# Tuning a minibinder against YbeY

The target was the bacterial endoribonuclease YbeY: MEPRRPVEVVWERGDPAEFSVNLEELAARVLDGEGAPRARRLVIVVTDDEAVRALNREFLGIDEPTDVLSFPYEGAEEFPGTEELPWGEIFVALPTVERQAAEYGLPPAKELEHVVVHGILHLCGYDHTAGPEEEARMRAREEHYLGDLGPAHGHRTP

The starting design was a 66-residue minibinder: GIEEFKKEINKMTAPQKYNKLKELLEMAKSSSGEEREELEEMIMIIAQIFGIEVEDGEAEPPKAYN

A model of the two together, with the target as the first chain:
């Protein structure tokens, strides 16, 4: 009787019944495989382009679209009474994911899965912008959870 | 008080908590005495949650990755 990992998925855009994915189960698999803390929840917010672009501008200083943003709660481990705080939060721009899927010739559900795994791996400390070896490491973990992603999935914006 | 504040921010997303931090910083600029001290305690709670520094009434944003 193992407790389920606390993963919360909030759909502000899109309809989960129309996708053939279980983001909670996928996220739990990645968190288990990376040895992430079990006590604090991961929150995944599936939302629109404008919300994510505004966050990209405010938090990274980049006024450009992006498919996903990940927010770690880095200081919460040292703060008493923090068990209700998330371990991390991920914001996904669903229309951007859908456009990327169309560009790659993939079902939107497959691209959504990749974007979510990518965002979780950032929370785990992977950084594809740190050079070719780190990019390859992150890609290998993505493929571990999702299978061969093909050449189209090799590019990410900063 | 501080306990009610903690309960309130626990319901917020990270971006919402950062917006609250900015609001508190603006309020503290025009406050003094015990009111300012309480605002500064609230500010430090949010700053600690994200592991960020506050200096001269300004805060760096929480880290984010894409």
């Amino acid at each position: 009787m193992e407790p389920r990992r606390p993963v919360e998925v909030v759909w502000e855009r899109g309809d989960p019944a129309e996708f053939s994915v279980n983001l909670e189960e996928l996220a739990a698999r990645v968190l288990d495989g990376e040895g992430a803390p079990r006590a604090r929840r991961l929150v995944i917010v599936v939302t629109d382009d404008e919300a994510v672009r505004a966050l990209n501008r405010e938090f990274l200083g980049i006024d450009e679209p992006t498919d996903v943003l990940s927010f770690p709660y880095e200081g919460a481990e040292e703060f008493p009474g923090t068990e209700e705080l998330p371990w991390g939060e991920i914001f996904v721009a669903l229309p951007t994911v859908e456009r990327q899927a169309a560009e790659y010739g993939l079902p939107p559900a497959k691209e959504l899965e990749h974007v979510v795994v990518h965002g979780i791996l950032h929370l785990c400390g992977y950084d594809h912008t740190a050079g070719p070896e780190e990019e390859a490491r992150m890609r290998a973990r993505e493929e571990h959870y999702l299978g061969d992603l093909g050449p189209a999935h090799g590019h990410r914006t900063p | 008080g501080i306990e009610e504040f903690k309960k309130e921010i626990n319901k917020m997303t990270a971006p919402q908590k950062y917006n609250k931090l900015k609001e508190l910083l603006e309020m503290a600029k025009s406050s003094s005495g015990e009111e300012r001290e309480e605002l500064e305690e609230m500010i430090m709670i949010i700053a600690q949650i994200f592991g960020i520094e506050v200096e001269d009434g300004e805060a760096e944003p929480p880290k984010a990755y894409n």

The site on YbeY combined a hydrophobic patch (Leu55, Phe59, Leu60, Phe71 and Phe91) with a loop bearing Tyr73, Phe79 and Leu85. Acidic residues, including Glu58, Glu74, Glu84 and Glu89, lay around it. The binder met this surface with three helices, the loop preceding its second helix, and a C-terminal tail.

All structures, and all gains, losses and ties reported here, were computed rather than measured. Each round mutated the baseline, meaning the best binder so far, and was compared with it.

## Round 1: A14L and P15N

In the model, A14L with P15N rendered the binder far less sticky toward the target. Near the start of helix 2, binder Pro15 had nestled among YbeY's Leu55, Phe59, Phe71 and Phe91, whereas asparagine only grazed the patch. Binder Leu14 reached more aromatic rings than alanine had, but lost the backbone hydrogen bonds to target Tyr73 and Glu89. A polar amide probably suited this oily surface poorly.

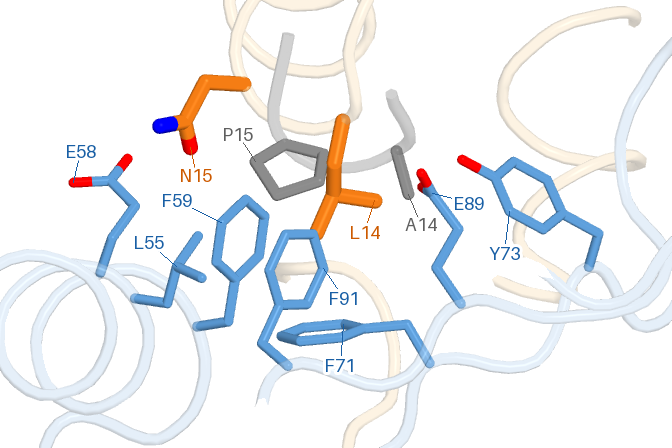
A14L and P15N near target Phe59, Phe71 and Phe91, with old side chains gray, new ones orange and target residues blue. Here and below, any dashes link polar atoms that lie close in one sampled model; the description keeps to bonds found in a majority of the models.

## Round 2: T13V, P15A and K63H

The predicted verdict on T13V, P15A and K63H was greatly reduced binding. Binder Val13, in the loop before helix 2, kept target Phe91 and added Glu89, but Ala15 hardly reached the patch that proline had filled. In the tail, His63 exchanged lysine's salt bridge to target Glu74 for a hydrogen bond. Either loss could have contributed.

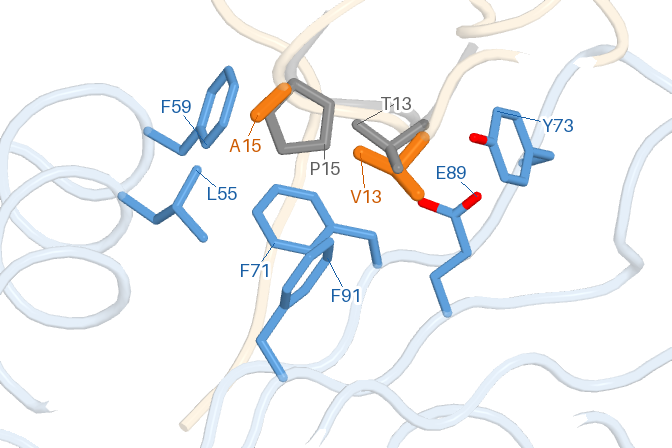
P15A and T13V with target Leu55, Phe59, Glu89 and Phe91.

## Round 3: M12I, I49V and N66Y

In this binder, M12I, I49V and N66Y were predicted to reduce binding. The binder's loop residue 12 stayed marginal, and Val49 in helix 3 preserved isoleucine's contacts. Its terminal Tyr66 kept target Leu60 and a backbone hydrogen bond to His122, while trading Pro158 for Thr129. Binder Lys63 stopped packing against target Glu74, but such small shifts offered no clear explanation.

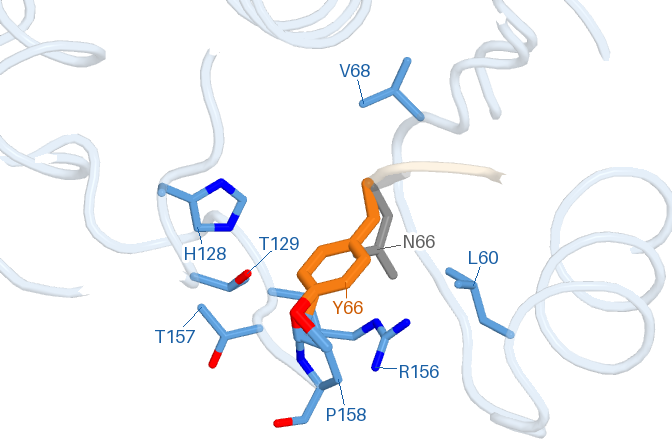
N66Y with target Leu60, Thr129 and Pro158.

## Round 4: A14V, I45V and F50L

A14V, I45V and F50L were tried together; modelled binding held roughly steady. Binder Val14 still lay against target Phe71 and Tyr73, though of its backbone hydrogen bonds only that to Glu89 survived. In helix 3, the smaller Val45 and Leu50 let go of target Phe79 and Tyr73, respectively. Those contacts may have been dispensable, or offset by new packing on target Leu85 and Glu89. The starting design remained the baseline.

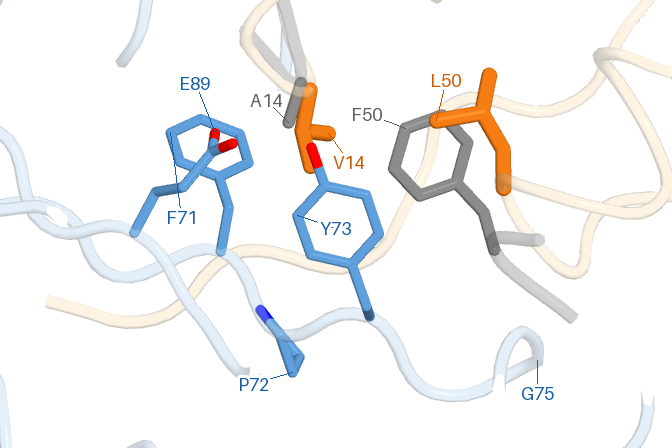
A14V and F50L with target Phe71, Tyr73 and Glu89.

## Round 5: I49V and Y65N

I49V with Y65N left the binder much less sticky in the prediction. Binder Val49 again kept its contacts. In the tail, Asn65 retained the backbone pairing with target Ser70 and the contact with His122, but lost tyrosine's packing on Pro72. Aromatic rings stack well against proline, so the missing ring was a plausible cause, although Y65N was never tested alone.

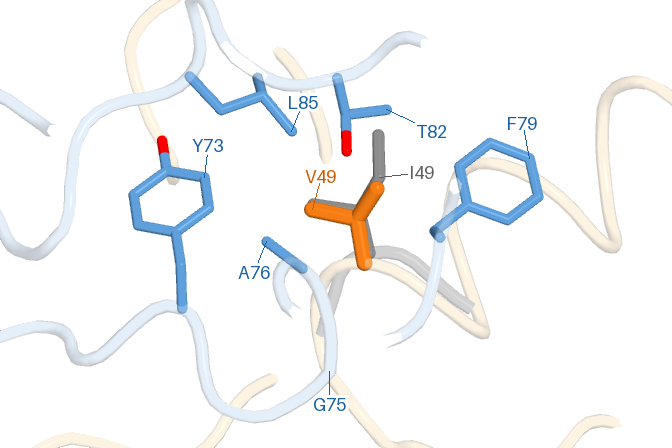
I49V with target Tyr73, Gly75, Ala76 and Leu85.

## Round 6: P15Y and I49S

For P15Y and I49S, the computed verdict was sharply reduced binding. The complex could not be placed with confidence, leaving the new contacts unknown. Tyrosine may have been too bulky for the niche of binder Pro15, while serine lacked the hydrocarbon that binder Ile49 had laid against target Tyr73 and Leu85.

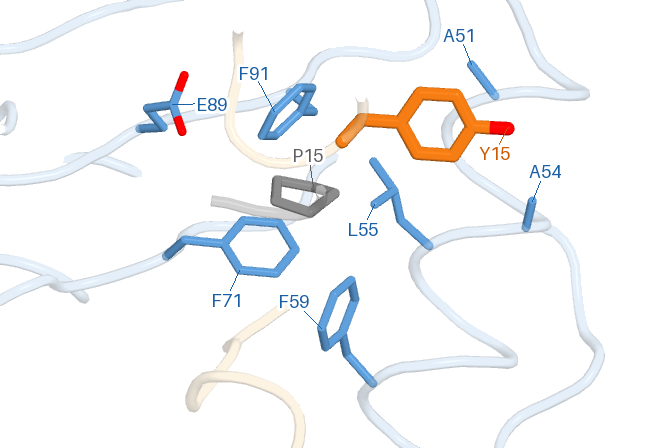
P15Y with target Leu55, Phe59, Phe71 and Phe91.

## Round 7: N10Q, P61A and A64G

N10Q, P61A and A64G were predicted to weaken binding greatly, and no reliable pose emerged. In helix 1, binder Asn10 had hydrogen-bonded to target Glu84. In the tail, Pro61 had touched target Phe59, and Ala64 had sat against Leu60 and Phe71. Alanine and glycine offered less nonpolar surface and more flexibility, which perhaps loosened the tail.

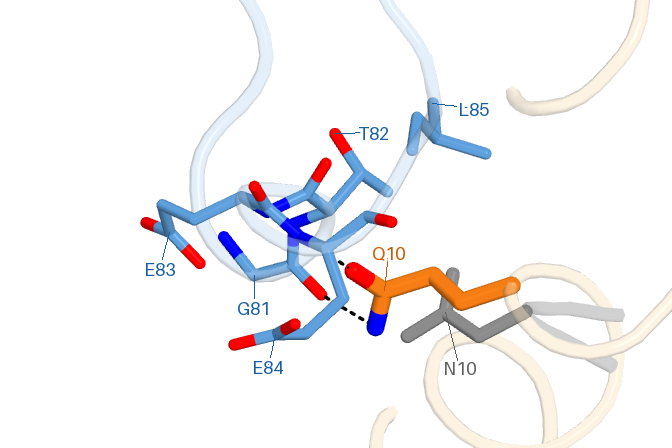
N10Q with target Glu84 and Leu85.

## Round 8: N10A and P61L

When N10A and P61L were tried, binding to the target rose, according to the model. Binder Ala10 gave up the hydrogen bond to target Glu84, and its backbone bonded to Arg41 instead. Binder Leu61 took over proline's contact with target Phe59, where a larger hydrophobic side chain may have fitted better. Alanine also favors helices, so either mutation could have helped. Although binder Tyr18 and Phe50 lost packing on target Glu58 and Tyr73, respectively, this design became the baseline.

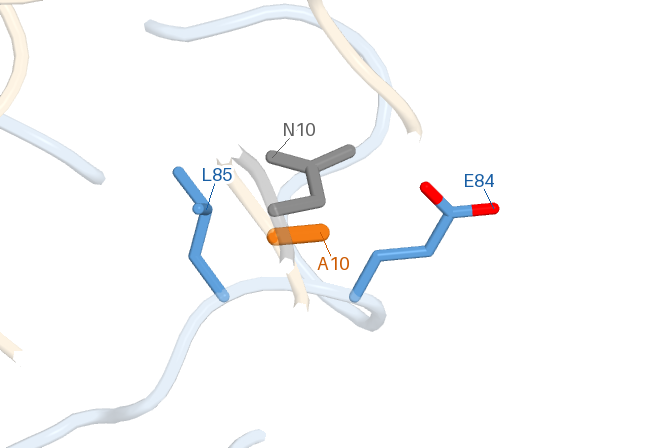
N10A with target Glu84 and Leu85.

## Round 9: A10R, A14L and I49T

A10R, A14L and I49T made the modelled binder stickier toward the target. Binder Arg10 lost the backbone bond to target Arg41 and only brushed Glu84, though its charge may have suited the acidic surroundings. Binder Leu14, now beside an intact Pro15, kept the packing and backbone hydrogen bonds that alanine had made. Binder Thr49 held only target Leu85, releasing Tyr73, Gly75 and Ala76, while Phe50 regained Tyr73. The contacts did not readily explain the gain. All three mutations joined Leu61 in the new baseline.

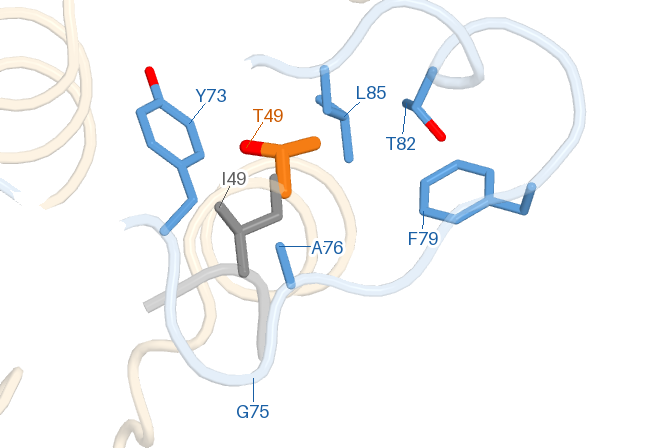
I49T with target Tyr73, Gly75, Ala76 and Leu85.

## Round 10: R10M, M12F and L61D

The model's verdict on R10M, M12F and L61D was far weaker binding. Binder Met10 gained packing against target Glu84 and Leu85, and Phe12 stayed peripheral. Binder Asp61, however, lost leucine's hold on target Phe59. A carboxylate was likely a poor partner for that ring, particularly with the target's Glu58 next door.

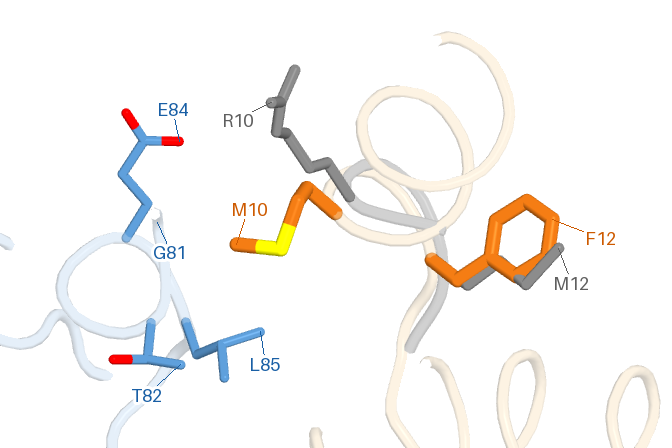
R10M and M12F with target Glu84 and Leu85.

## Round 11: P15N and I45V

In this binder, P15N with I45V cut predicted binding severely and left the pose uncertain. Binder Ile45 had only skimmed target Phe79, and valine there had been tolerated in round 4. Suspicion therefore fell on replacing binder Pro15, whose ring had been seated in the hydrophobic patch.

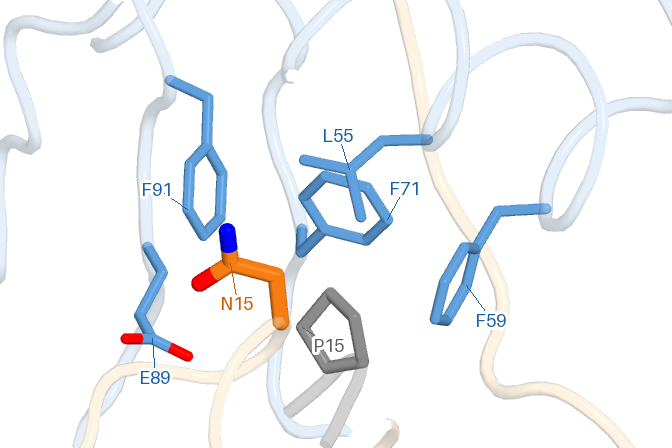
P15N with target Leu55, Phe59, Phe71 and Phe91.

## Round 12: R10S, P15V and K17M

With R10S, P15V and K17M in place, computed binding dropped steeply. Binder Ser10 touched target Glu84, while Met17 in helix 2 could not reproduce lysine's hydrogen bond to Tyr73. Binder Val15 kept target Leu55 but none of proline's aromatic partners. Hydrophobicity alone thus seemed insufficient; proline's compact ring and constrained backbone probably mattered too.

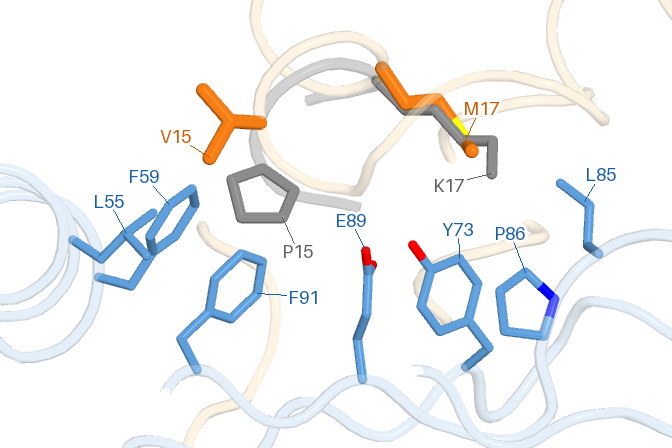
P15V and K17M with target Leu55, Phe59 and Tyr73.

## Round 13: N19S and L61W

N19S and L61W rendered the binder far less sticky in the model, which found no dependable pose. Binder Asn19, in helix 2, had made only glancing contact with target Glu58. Tryptophan may have been too large for the place binder Leu61 occupied against target Phe59, though no contacts were available to confirm this.

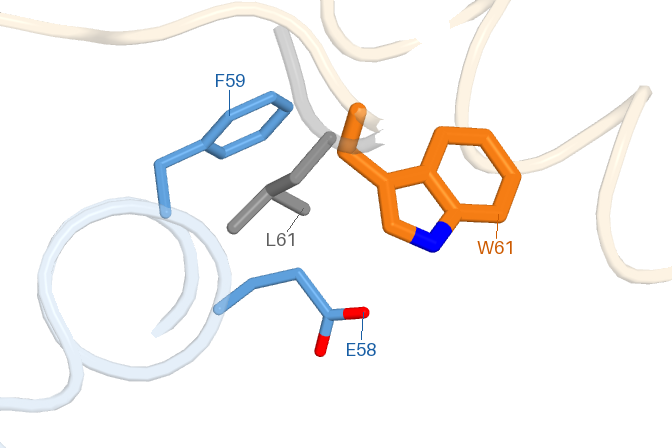
L61W with target Glu58 and Phe59.

## Round 14: K17I, L61I and A64K

The predicted verdict on K17I, L61I and A64K was a large loss of binding, again without a trustworthy pose. Isoleucine could not supply binder Lys17's hydrogen bond to target Tyr73, and at position 61 it changed the shape presented to Phe59. Binder Lys64 put a long, charged chain where a methyl group had met target Leu60 and Phe71, plausibly the harshest mismatch.

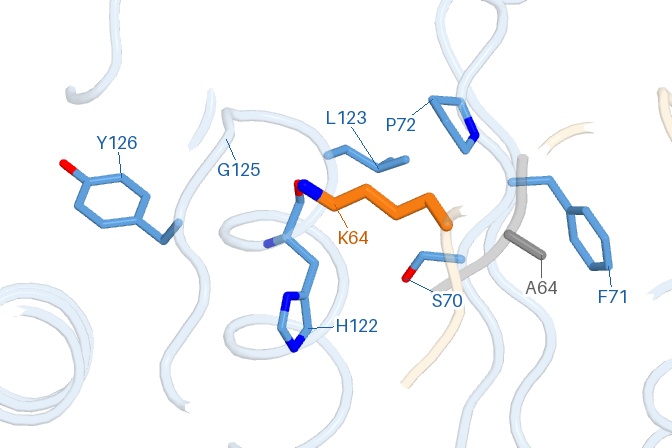
A64K with target Ser70, Phe71, Pro72 and His122.

## Round 15: T13I, N19H and A64Y

T13I, N19H and A64Y were expected, from the computation, to reduce binding greatly. The binder adopted a different pose: its Ile13 met target Leu55 instead of Phe91, and its His19 grazed Phe59. Binder Tyr64 left target Leu60 and Phe71 for faint contacts around Val43 and Val45, suggesting that the ring did not fit alanine's space.

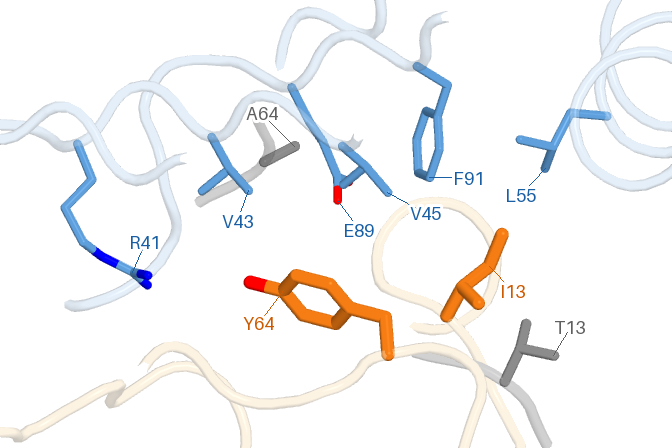
A64Y and T13I with target Val43, Val45, Leu55 and Phe91, the old binder laid onto the new pose.

## Round 16: T13S, L25V and Q48H

T13S, L25V and Q48H were tried; modelled binding fell sharply. Lacking threonine's methyl group, binder Ser13 scarcely touched target Phe91. In helix 3, His48 kept target Phe79 but lost the backbone hydrogen bond that glutamine had made to Glu77 in this baseline. Binder residue 25 had no stable target contact either way, though valine might have unsettled helix 2.

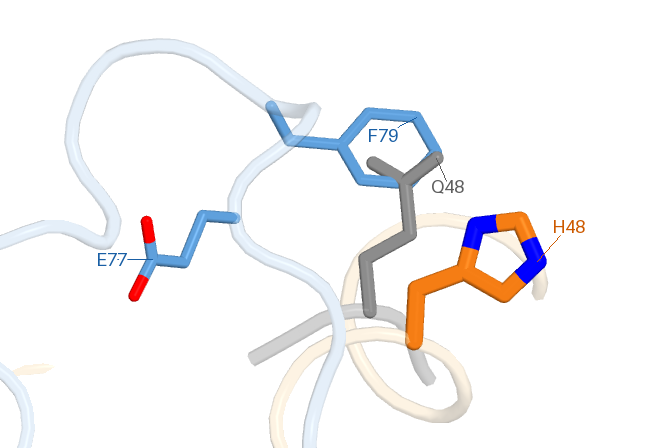
Q48H with target Glu77 and Phe79.

## Round 17: K6G, M12I and L61M

In the prediction, K6G, M12I and L61M made the binder less sticky. Binder residue 6 remained off the interface and residue 12 at its edge. Binder Met61 still packed against target Phe59, but Thr49 lost Leu85. The cause was unclear, although glycine may have destabilized helix 1.

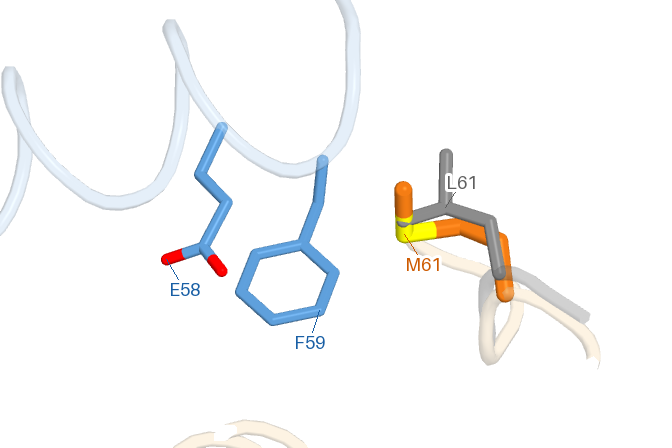
L61M with target Glu58 and Phe59.

## Round 18: R10D and P62V

The computed verdict on R10D with P62V was much weaker binding. The pose changed, and neither new residue kept a lasting target contact. Binder Asp10 may have been repelled by target Glu84, while Val62 removed a proline that had rested on target Phe59 and probably stiffened the tail.

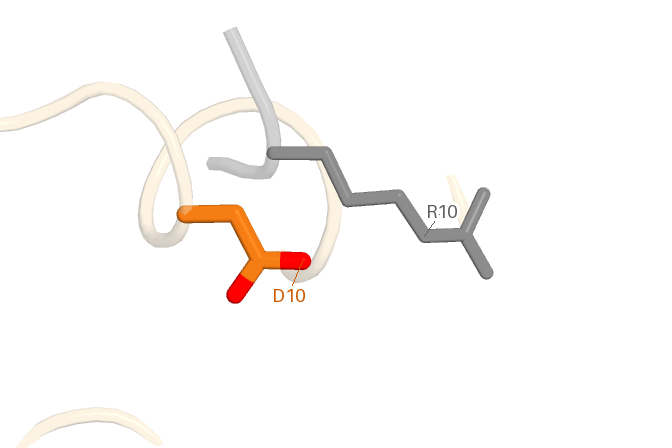
R10D, with the old binder laid onto the new pose and no target residue near enough to draw.

## What YbeY wants from a binder

The best design came from round 9 and differed from the start by N10R, A14L, I49T and P61L. It was predicted to bind better than the starting design, with a confidently modelled interface.

Its sequence was: GIEEFKKEIRKMTLPQKYNKLKELLEMAKSSSGEEREELEEMIMIIAQTFGIEVEDGEAELPKAYN

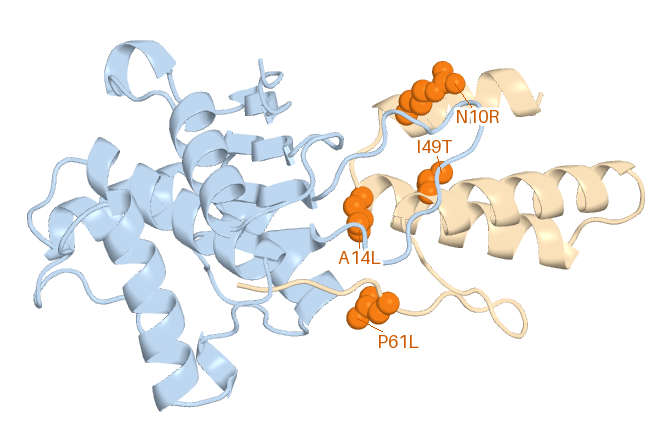
The final complex, with the target pale blue, the binder pale orange and side chains that differ from the start as orange spheres.

Because mutations always came in groups, preferences at single positions remained inferences. The predictions favored binder Pro15 against target Leu55, Phe59, Phe71 and Phe91, flanked by Thr13 and an aliphatic residue at 14. In the binder's tail, they favored Leu61 and Pro62 on target Phe59, a small Ala64 against Leu60 and Phe71, and an aromatic Tyr65 on Pro72.

The best design also retained polar links: binder Lys17 to target Tyr73, Lys22 to Glu58, Lys63 to Glu74, and the backbone of Gln48 to Glu77. Binder positions 10 and 49 appeared more adaptable, accepting arginine and threonine. The predictions argued against replacing binder Pro15, putting glycine or bulky residues at 64, tryptophan at 61, or aspartate at 10 or 61.